Student: The target is a metallopeptidase family protein from an Elusimicrobiota bacterium, possibly just one domain: MDMNQFEKIIEEAFNRIPRKFKKILEKENIRLLPRESVPAAVKDKFKNSIVFGVFIGVPHNKRSIFNIQSEPTRIELYKESFVMAFTEQEEMETQIIKTVIHEIGHYFGFSEDELRNYLV

The starting minibinder is: SSNLPYRFDVEISEEDDELVLFLTIDVENATDEEVAEVVDKVADVLNNSGERLIIDAGIMDPNADILGLSIIGLPLEKLEELKESLEEVLSQ

Modelled complex:
């Protein structure tokens, strides 16, 4: 899997999100950022772990008129991690989609039950 | 364990026939050094688990007030062991 294929799958996952949530993500400029590999600092800290993604920022349910955000909220996804974890293409693509949906659930502060009900 | 108790939540749930452990830690008013210590405690639990973990959506931003982590790809018994270890470390 190359970066272009990875980006396409992430876009397909984003397109599965209900329109009302996509509008909020777009309005707040939340970025899904595909990356080749996990940063060295993350690998050094979590030595035996495969890291699919990192959510950076304050979840949406913590955002209020009194909440001040110091950095842009973003979701980074790591192609190398999915390639390491899966040998079957279909399983890898399925997991990329699940990871995107799960990261977005973190932003909205959804429970796992809410994720099942709202995001595929 | 640190001098500062952390508000945290550790839940195990099922999503599309896959079990997920979801951890959040409130680090409001923590210094950068205290946040790094919390991250180290969590990482030590995970690194000492004896499992190769699949981490789905970690929060690594020291400027955020909430740290979060999801763990997938393990059976319930293993996720329960991780939950207990995380609760023990974070309750101090």
């Amino acid at each position: 899997m190359d970066m272009n294929q990875f980006e396409k799958i992430i876009e397909e996952a984003f397109n599965r999100i209900p329109r009302k949530f996509k509008k909020i993500l777009e309005k707040e400029n939340i970025r899904l950022l595909p990356r080749e590999s996990v940063p060295a600092a993350v690998k050094d800290k979590f030595k035996n772990s495969i890291v699919f993604g990192v959510f950076i920022g304050v979840p949406h349910n913590k955002r209020s008129i009194f909440n001040i955000q110091s950095e842009p909220t973003r979701i980074e996804l790591y192609k190398e991690s999915f390639v390491m974890a899966f040998t079957e293409q279909e399983e890898m693509e399925t997991q990329i989609i699940k990871t995107v949906i799960h990261e977005i659930g973190h932003y909205f502060g959804f429970s796992e039950d809410e994720l099942r009900n709202y995001l595929v | 364990s640190s001098n500062l108790p952390y508000r945290f939540d550790v839940e195990i749930s099922e999503e599309d026939d896959e079990l997920v452990l979801f951890l959040t830690i409130d680090v409001e008013n923590a210094t950068d050094e205290e946040v790094a210590e919390v991250v180290d405690k969590v990482a030590d639990v995970l690194n000492n688990s004896g499992e190769r973990l699949i981490i789905d959506a970690g929060i690594m931003d020291p400027n955020a007030d909430i740290l979060g982590l999801s763990i997938i790809g393990l059976p319930l018994e293993k996720l329960e062991e991780l939950k207990e270890s995380l609760e023990e470390v974070l309750s101090q």

Where do they meet?

Tutor: The binder's third strand pairs with the target's strand around Ile50 to Gly53. Its first helix lies against the target's Lys45 and Phe46, and its sheet faces the target helix carrying Glu103 and His106. All structures and binding effects here are model predictions, so experiments might show something different.

Student: The first candidate changes the binder's alanine 43 to histidine and glycine 58 to isoleucine. Ala43 rests on the target's Lys45 and Phe46, and Gly58 pairs with its Gly53 backbone.

Tutor: Predicted binding is about the same, so the start remains the running best. Ile58 adds packing against the target's Phe46, Val51 and Val54, but the binder's helix loses contacts, perhaps cancelling that gain.

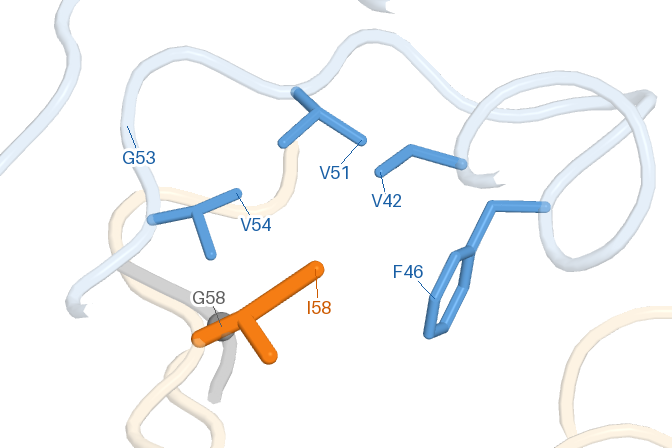
Glycine 58 to isoleucine near the target's Phe46, Val51 and Val54, with the old side chain gray, the new one orange and target residues blue. Dashes in these pictures mark polar contacts in a single prediction; only those that persist from model to model count as bonds in the text.

Student: What about phenylalanine 22 to tyrosine and methionine 60 to phenylalanine? Phe22 lies against the target's His106, while Met60, in a loop, grazes its Phe55.

Tutor: This candidate is predicted to bind better and becomes the running best. Tyr22 has no steady contact, whereas Phe60 settles against the target's Phe46 and Val54. Covering that greasy patch with a ring is the likelier source of the gain.

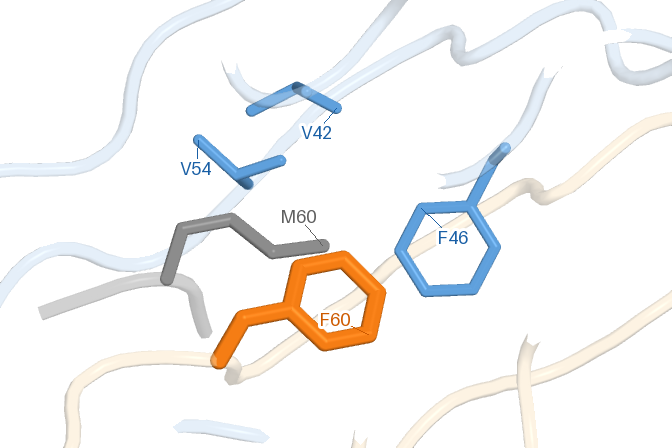
Methionine 60 to phenylalanine, with the target's Val42, Phe46 and Val54.

Student: Suppose we change isoleucine 55 to phenylalanine, alanine 57 to lysine and glycine 68 to proline. Ile55 touches the target's Phe46, Ser49 and Val51, Ala57 its Glu103, and Gly68 nothing steadily.

Tutor: That is predicted to bind far worse, with no reliable placement on the target. Larger side chains may crowd the paired strand, or proline may disrupt the binder's fourth strand.

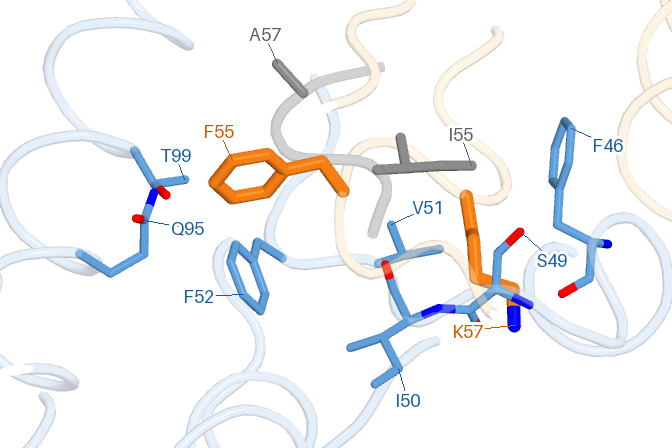
Isoleucine 55 to phenylalanine and alanine 57 to lysine, laid onto the earlier pose near the target's Phe46, Val51 and Thr99.

Student: And arginine 52 to methionine with leucine 53 to valine? Arg52 leans on the target's Ile50, and Leu53 makes backbone hydrogen bonds with its Asn48 and Ile50.

Tutor: The prediction hardly moves, and neither change is kept. Both new residues touch the target's Ser49, and Val53 retains the backbone bonds, which may matter more than the added packing.

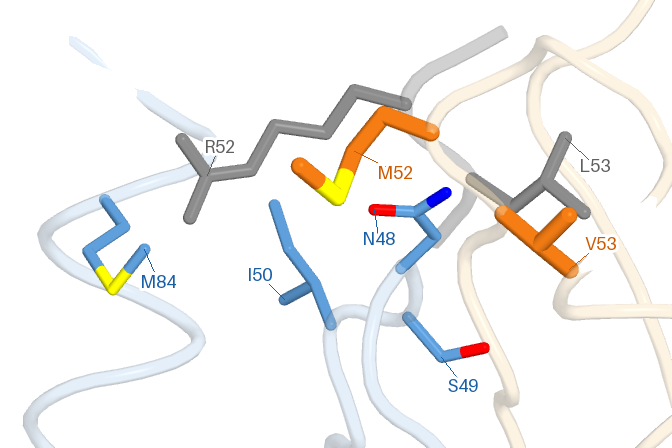
Leucine 53 to valine and arginine 52 to methionine, beside the target's Asn48, Ser49 and Ile50.

Student: Take asparagine 47 to arginine, arginine 52 to glutamine and isoleucine 59 to leucine. Asn47 bonds to the target's Lys45 and Lys47 backbone, Arg52 touches its Ile50, and Ile59 its Phe55 and His106.

Tutor: The model expects far worse binding. Gln52 and Leu59 keep the same partners, but Arg47 retains only the bond to the target's Lys45. Asparagine's short amide probably suits that stretch of backbone better.

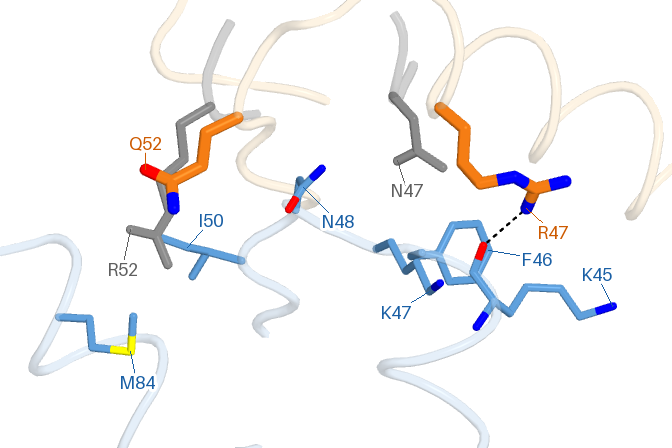
Asparagine 47 to arginine and arginine 52 to glutamine, with the target's Lys45 through Asn48 and Ile50.

Student: How about glutamate 15 to serine, valine 39 to alanine and glycine 58 to histidine? Glu15 forms a salt bridge with the target's Arg116, Val39 touches its Lys45, and Gly58 pairs with its Gly53 and Phe55.

Tutor: Worse binding is predicted. His58 reaches the target's Glu103 and His106, but the backbone pairing there disappears, along with the salt bridge and Val39's contact. Bulk alone seems an incomplete explanation, since Ile58 keeps that pairing.

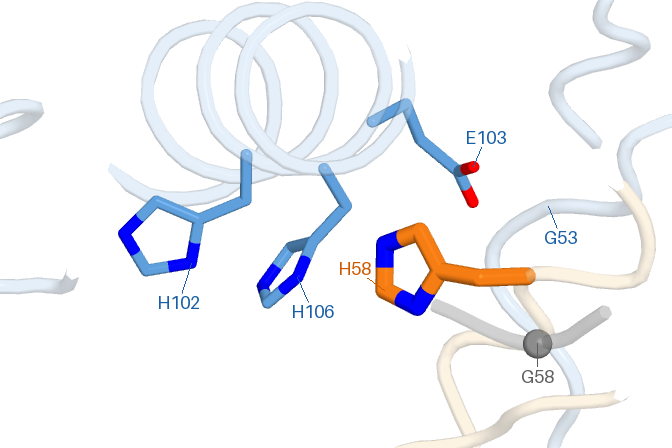
Glycine 58 to histidine among the target's Gly53, His102, Glu103 and His106.

Student: What happens with alanine 43 to tryptophan and leucine 53 to histidine? Ala43 sits on the target's Lys45 and Phe46, and Leu53 pairs with its Asn48 and Ile50.

Tutor: The pair is predicted to bind worse. His53 adds a hydrogen bond to the target's Ser49, but salt bridges to its Lys45 and Arg116 vanish. The large tryptophan may nudge the binder's helix aside.

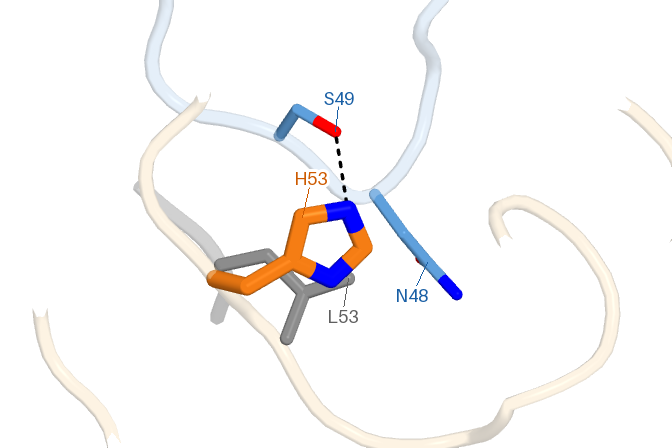
Leucine 53 to histidine, next to the target's Asn48 and Ser49.

Student: Consider glutamate 51 to valine, arginine 52 to proline and phenylalanine 60 to tyrosine. Glu51 brushes the target's Asn48, Arg52 touches its Ile50, and Phe60 covers its Phe46 and Val54.

Tutor: This one is expected to bind worse. The binder shifts, Pro52 leaves the target's Ile50, and Tyr60 ends up against its Ser64. The hydroxyl may suit the greasy patch poorly, though proline could also cause the shift.

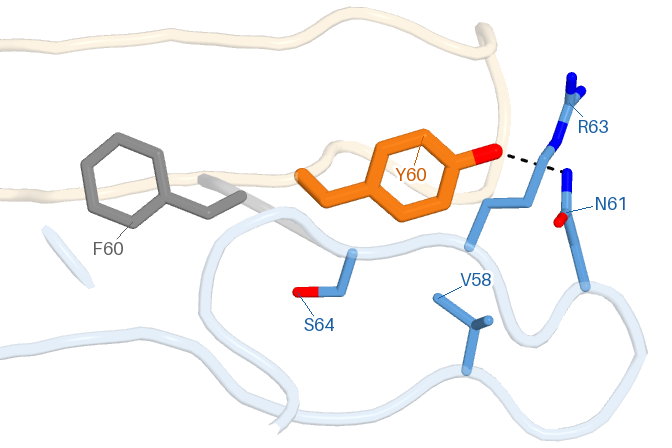
Phenylalanine 60 to tyrosine, with the old binder laid onto the new pose near the target's Val58, Asn61, Arg63 and Ser64.

Student: What of aspartate 32 to glutamate and aspartate 56 to glutamate? Asp32 has no steady target contact, while Asp56 hydrogen-bonds to the target's Gln95, Thr99 and His102.

Tutor: Together they are predicted to bind better, giving a new running best. Glu32 stays clear of the target. Glu56 still bonds to the target's Gln95 and His102, packs against its Thr99 and gains backbone pairing with its Gly53, which plausibly helps.

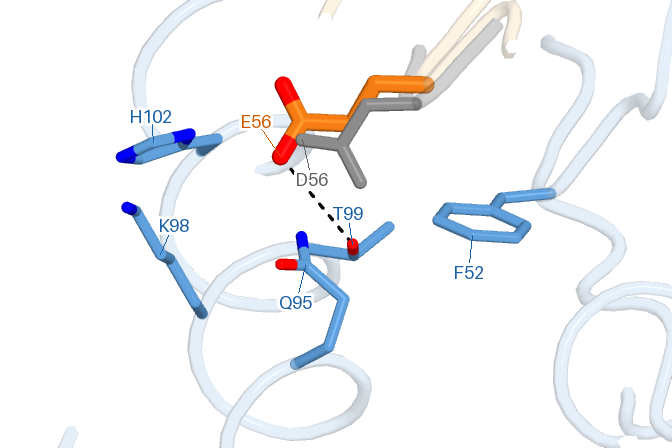
Aspartate 56 to glutamate, with the target's Gln95, Thr99 and His102.

Student: Then asparagine 47 to tryptophan, leucine 53 to phenylalanine and glutamate 56 to threonine? Asn47 and Leu53 bond to target backbone between Lys45 and Ile50, and Glu56 has the contacts you just described.

Tutor: Predicted binding is far worse, and no trustworthy pose emerges. Losing both the amide and the carboxylate could remove polar anchors, but there are no contacts to tell the changes apart.

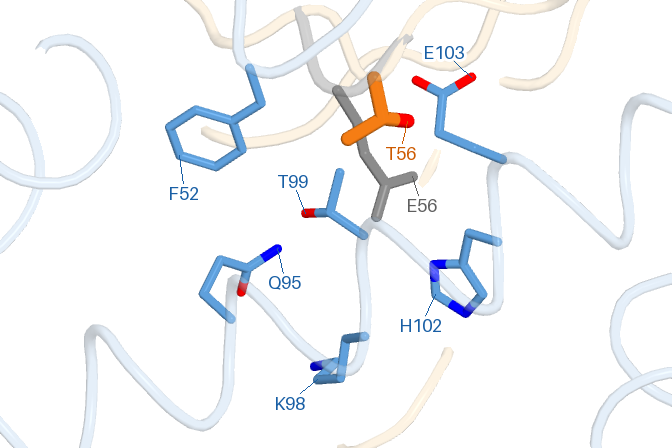
Glutamate 56 to threonine, near the target's Gln95, Thr99 and His102.

Student: Now tyrosine 22 to phenylalanine, isoleucine 54 to phenylalanine and glutamate 56 to aspartate. Tyr22 currently touches the target's His106, Ile54 its Phe52, and Glu56 its Gln95, Thr99 and His102.

Tutor: This is predicted to bind better, and all three carry into the running best. Phe54 spans the target's Ile50, Phe52 and Ala85. Phe22 nestles among its His102, Gly105, His106, Glu112 and Leu115, while Asp56 still bonds to His102. Two changes restore starting residues, so those earlier substitutions look dispensable, and broader aromatic packing may explain the gain.

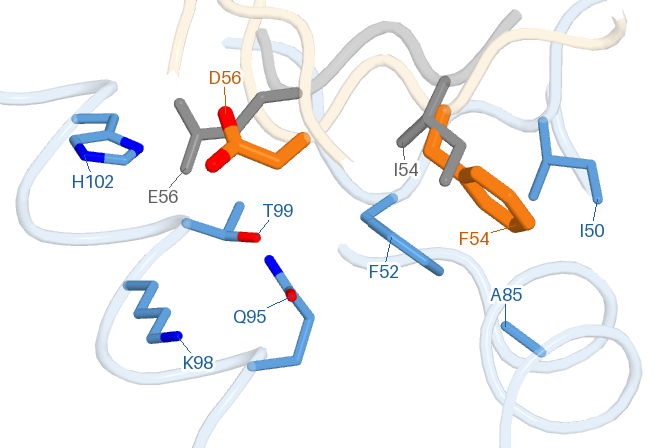
Glutamate 56 to aspartate and isoleucine 54 to phenylalanine, with the target's Ile50, Phe52, Ala85 and His102.

Student: How do leucine 23 to glutamine and phenylalanine 60 to isoleucine fare? Leu23 only skims the target's His106, and Phe60 covers its Phe46 and Val54.

Tutor: They are predicted to bind far worse. Ile60 leaves that patch and merely grazes the target's Phe55, suggesting that being hydrophobic is not enough. A polar Gln23 might also unsettle the binder's own sheet.

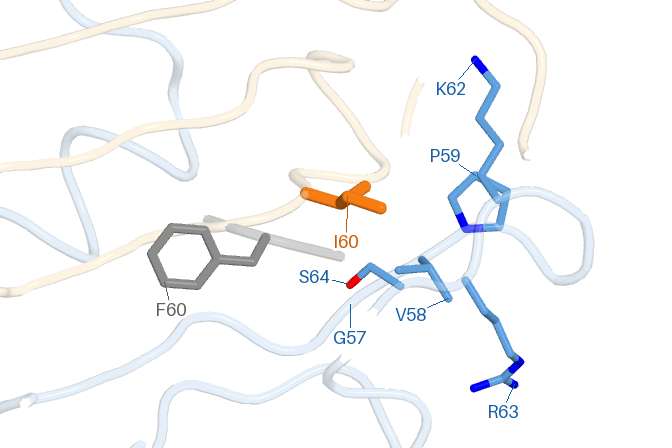
Phenylalanine 60 to isoleucine, with the old binder laid onto the new pose near the target's Gly57, Val58 and Pro59.

Student: What about glutamate 15 to tyrosine, aspartate 40 to tryptophan and alanine 43 to tryptophan? Glu15 now bonds to the target's His102, Asp40 forms a salt bridge with its Lys45, and Ala43 touches Lys45 and Phe46.

Tutor: Far worse binding is expected, without a dependable pose. The changes remove two acidic contacts and may overload the helix face with bulky rings.

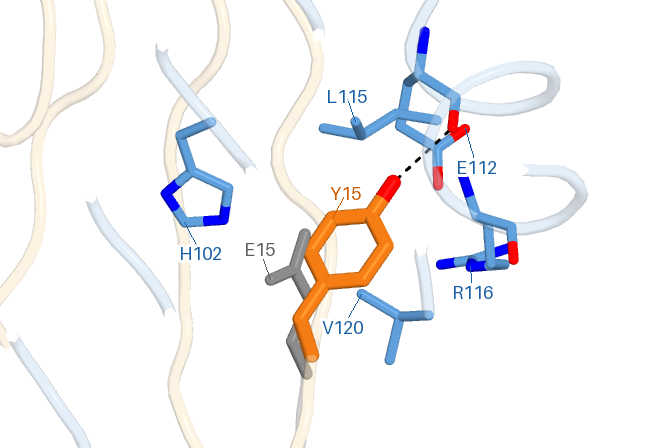
Glutamate 15 to tyrosine, near the target's His102, Glu112 and Arg116.

Student: Take glutamate 15 to aspartate, leucine 53 to proline and phenylalanine 60 to leucine. Glu15 holds the target's His102, Leu53 its Asn48 and Ile50 backbone, and Phe60 its Phe46 and Val54.

Tutor: The model has it binding worse. Each change loses a target partner: the shorter Asp15 drops His102, Leu60 drops Val54, and Pro53, lacking a backbone NH, drops Asn48. Any of these could contribute.

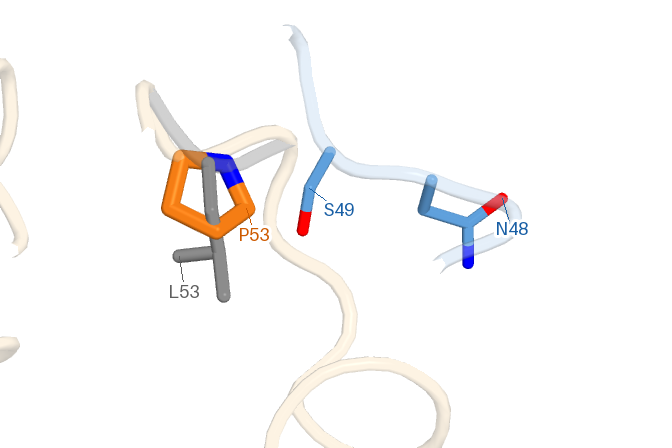
Leucine 53 to proline, beside the target's Asn48 and Ser49.

Student: And glutamate 15 to proline, asparagine 47 to isoleucine and glutamate 51 to threonine? Glu15 bonds to the target's His102, Asn47 to its Lys45 and Lys47 backbone, and Glu51 brushes its Asn48.

Tutor: That combination is predicted to bind far worse. Thr51 gains a backbone bond to the target's Asn48, but isoleucine cannot replace the amide's bonds. The binder's Pro15, Val20 and Phe22 also lose the target's His102, so both ends of the interface probably suffer.

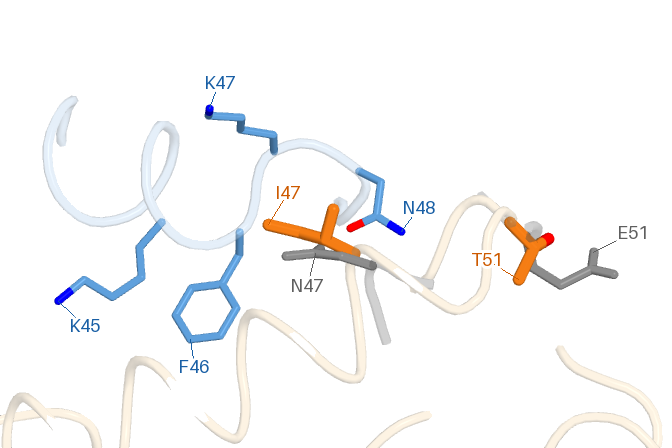
Asparagine 47 to isoleucine and glutamate 51 to threonine, with the target's Lys45 through Asn48.

Student: Suppose we change valine 39 to glutamine, isoleucine 55 to phenylalanine and alanine 57 to serine. Val39 touches the target's Lys45 and Phe46, Ile55 its Phe46, Ser49 and Val51, and Ala57 its His102 and Glu103.

Tutor: Binding comes out far worse in the prediction. Phe55 keeps the same partners, while Gln39 and Ser57 gain hydrogen bonds to the target's Lys45 and His106. Some packing on its Phe46 and His102 goes, but the contacts don't fully explain so large a drop.

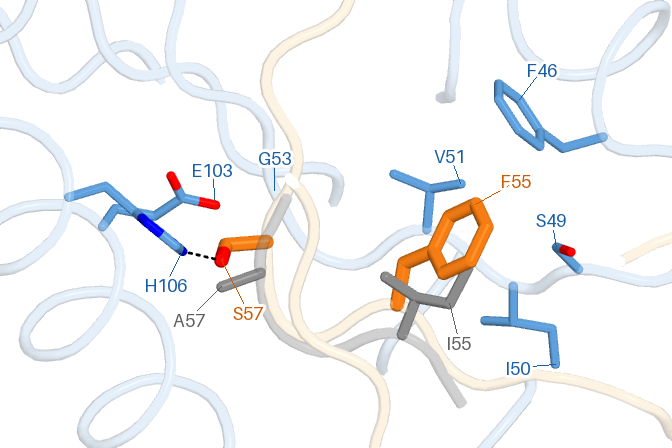
Isoleucine 55 to phenylalanine and alanine 57 to serine, with the target's Phe46, Val51, Glu103 and His106.

Student: What of valine 20 to alanine, phenylalanine 22 to methionine and phenylalanine 54 to histidine? Val20 touches the target's His102, Phe22 fills the area around its His106, and Phe54 covers its Ile50, Phe52 and Ala85.

Tutor: These are predicted to bind worse. Ala20 loses contact, Met22 keeps only the target's His106 and Leu115, and His54 no longer reaches its Ala85. Thinner hydrophobic coverage is the likely cost.

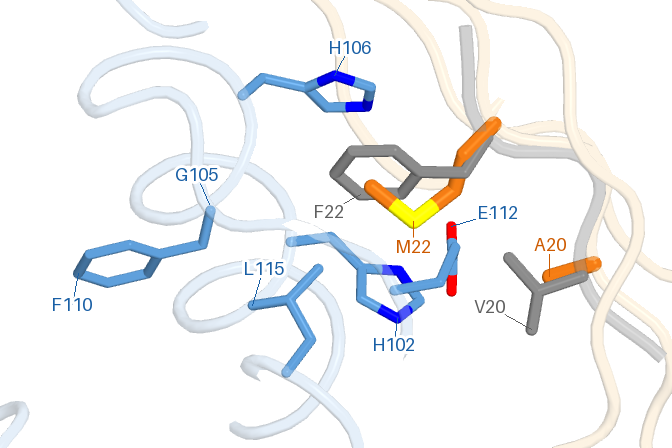
Phenylalanine 22 to methionine and valine 20 to alanine, near the target's His102, His106 and Leu115.

Student: How about glutamate 28 to serine, leucine 53 to arginine and isoleucine 66 to tyrosine? Glu28 forms a salt bridge with the target's Lys62, Leu53 pairs with its Asn48 and Ile50, and Ile66 skims its His106, Tyr107 and Gly109.

Tutor: The candidate is predicted to bind better and becomes the running best. Ser28 gives up the salt bridge. Arg53 keeps the pairing and adds bonds to the target's Ser49 and Lys47 backbone, while Tyr66 lies on its Phe108 and Gly109. Either could help, though His53 also bonds to Ser49, so that contact alone seems insufficient.

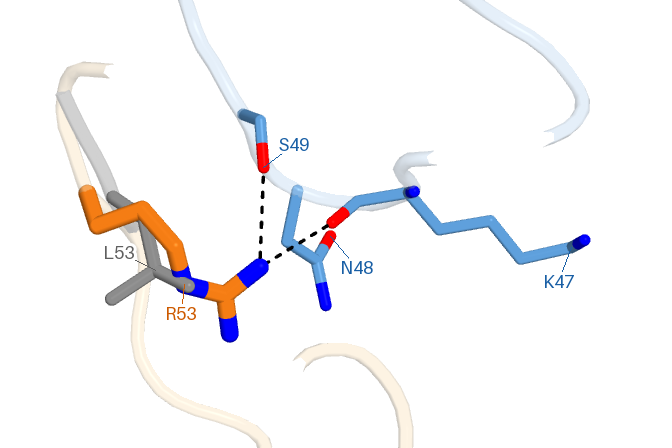
Leucine 53 to arginine, with the target's Lys47, Asn48 and Ser49.

Student: Which design is best overall?

Tutor: That one. It carries Ser28, Glu32, Arg53, Phe54, Phe60 and Tyr66, and is predicted to bind far better than the start, with a confidently modelled interface.

Its sequence is: SSNLPYRFDVEISEEDDELVLFLTIDVSNATEEEVAEVVDKVADVLNNSGERRFIDAGIFDPNADYLGLSIIGLPLEKLEELKESLEEVLSQ

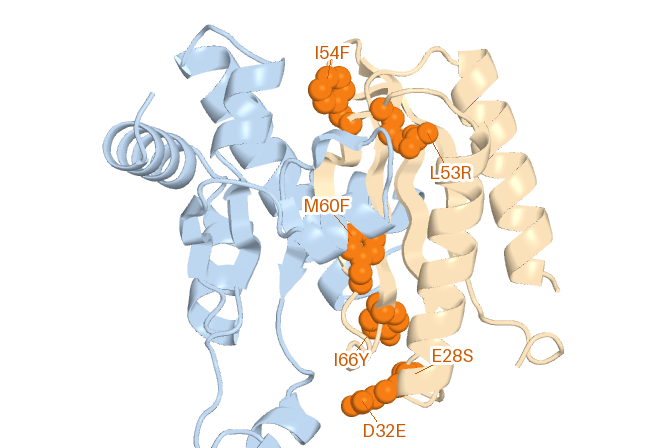
The whole final complex, with the target pale blue, the binder pale orange and side chains that differ from the start as orange spheres.

Student: So what does this target want from a binder?

Tutor: The predictions favor a binder strand, positions 53 to 58, paired with the target's backbone and flanked by aromatic rings. Phe60 covers the target's Phe46 and Val54, Phe54 its Ile50, Phe52 and Ala85, and Phe22 the area between its His102 and Leu115. Tyr66 extends that coverage to the target's Phe108, while Ile55 and a small Ala57 suit the paired strand.

Among the binder's polar residues, they favor Asn47 and Arg53 reaching target backbone, Asp40 facing the target's Lys45, and Glu15 and an acidic residue at 56 near its His102.

They disfavor replacing Asn47 or Phe60, tryptophan at 43, phenylalanine at 55, and proline in the binder's strands. Because every candidate combines changes, these preferences are inferences, firmest where several candidates agree.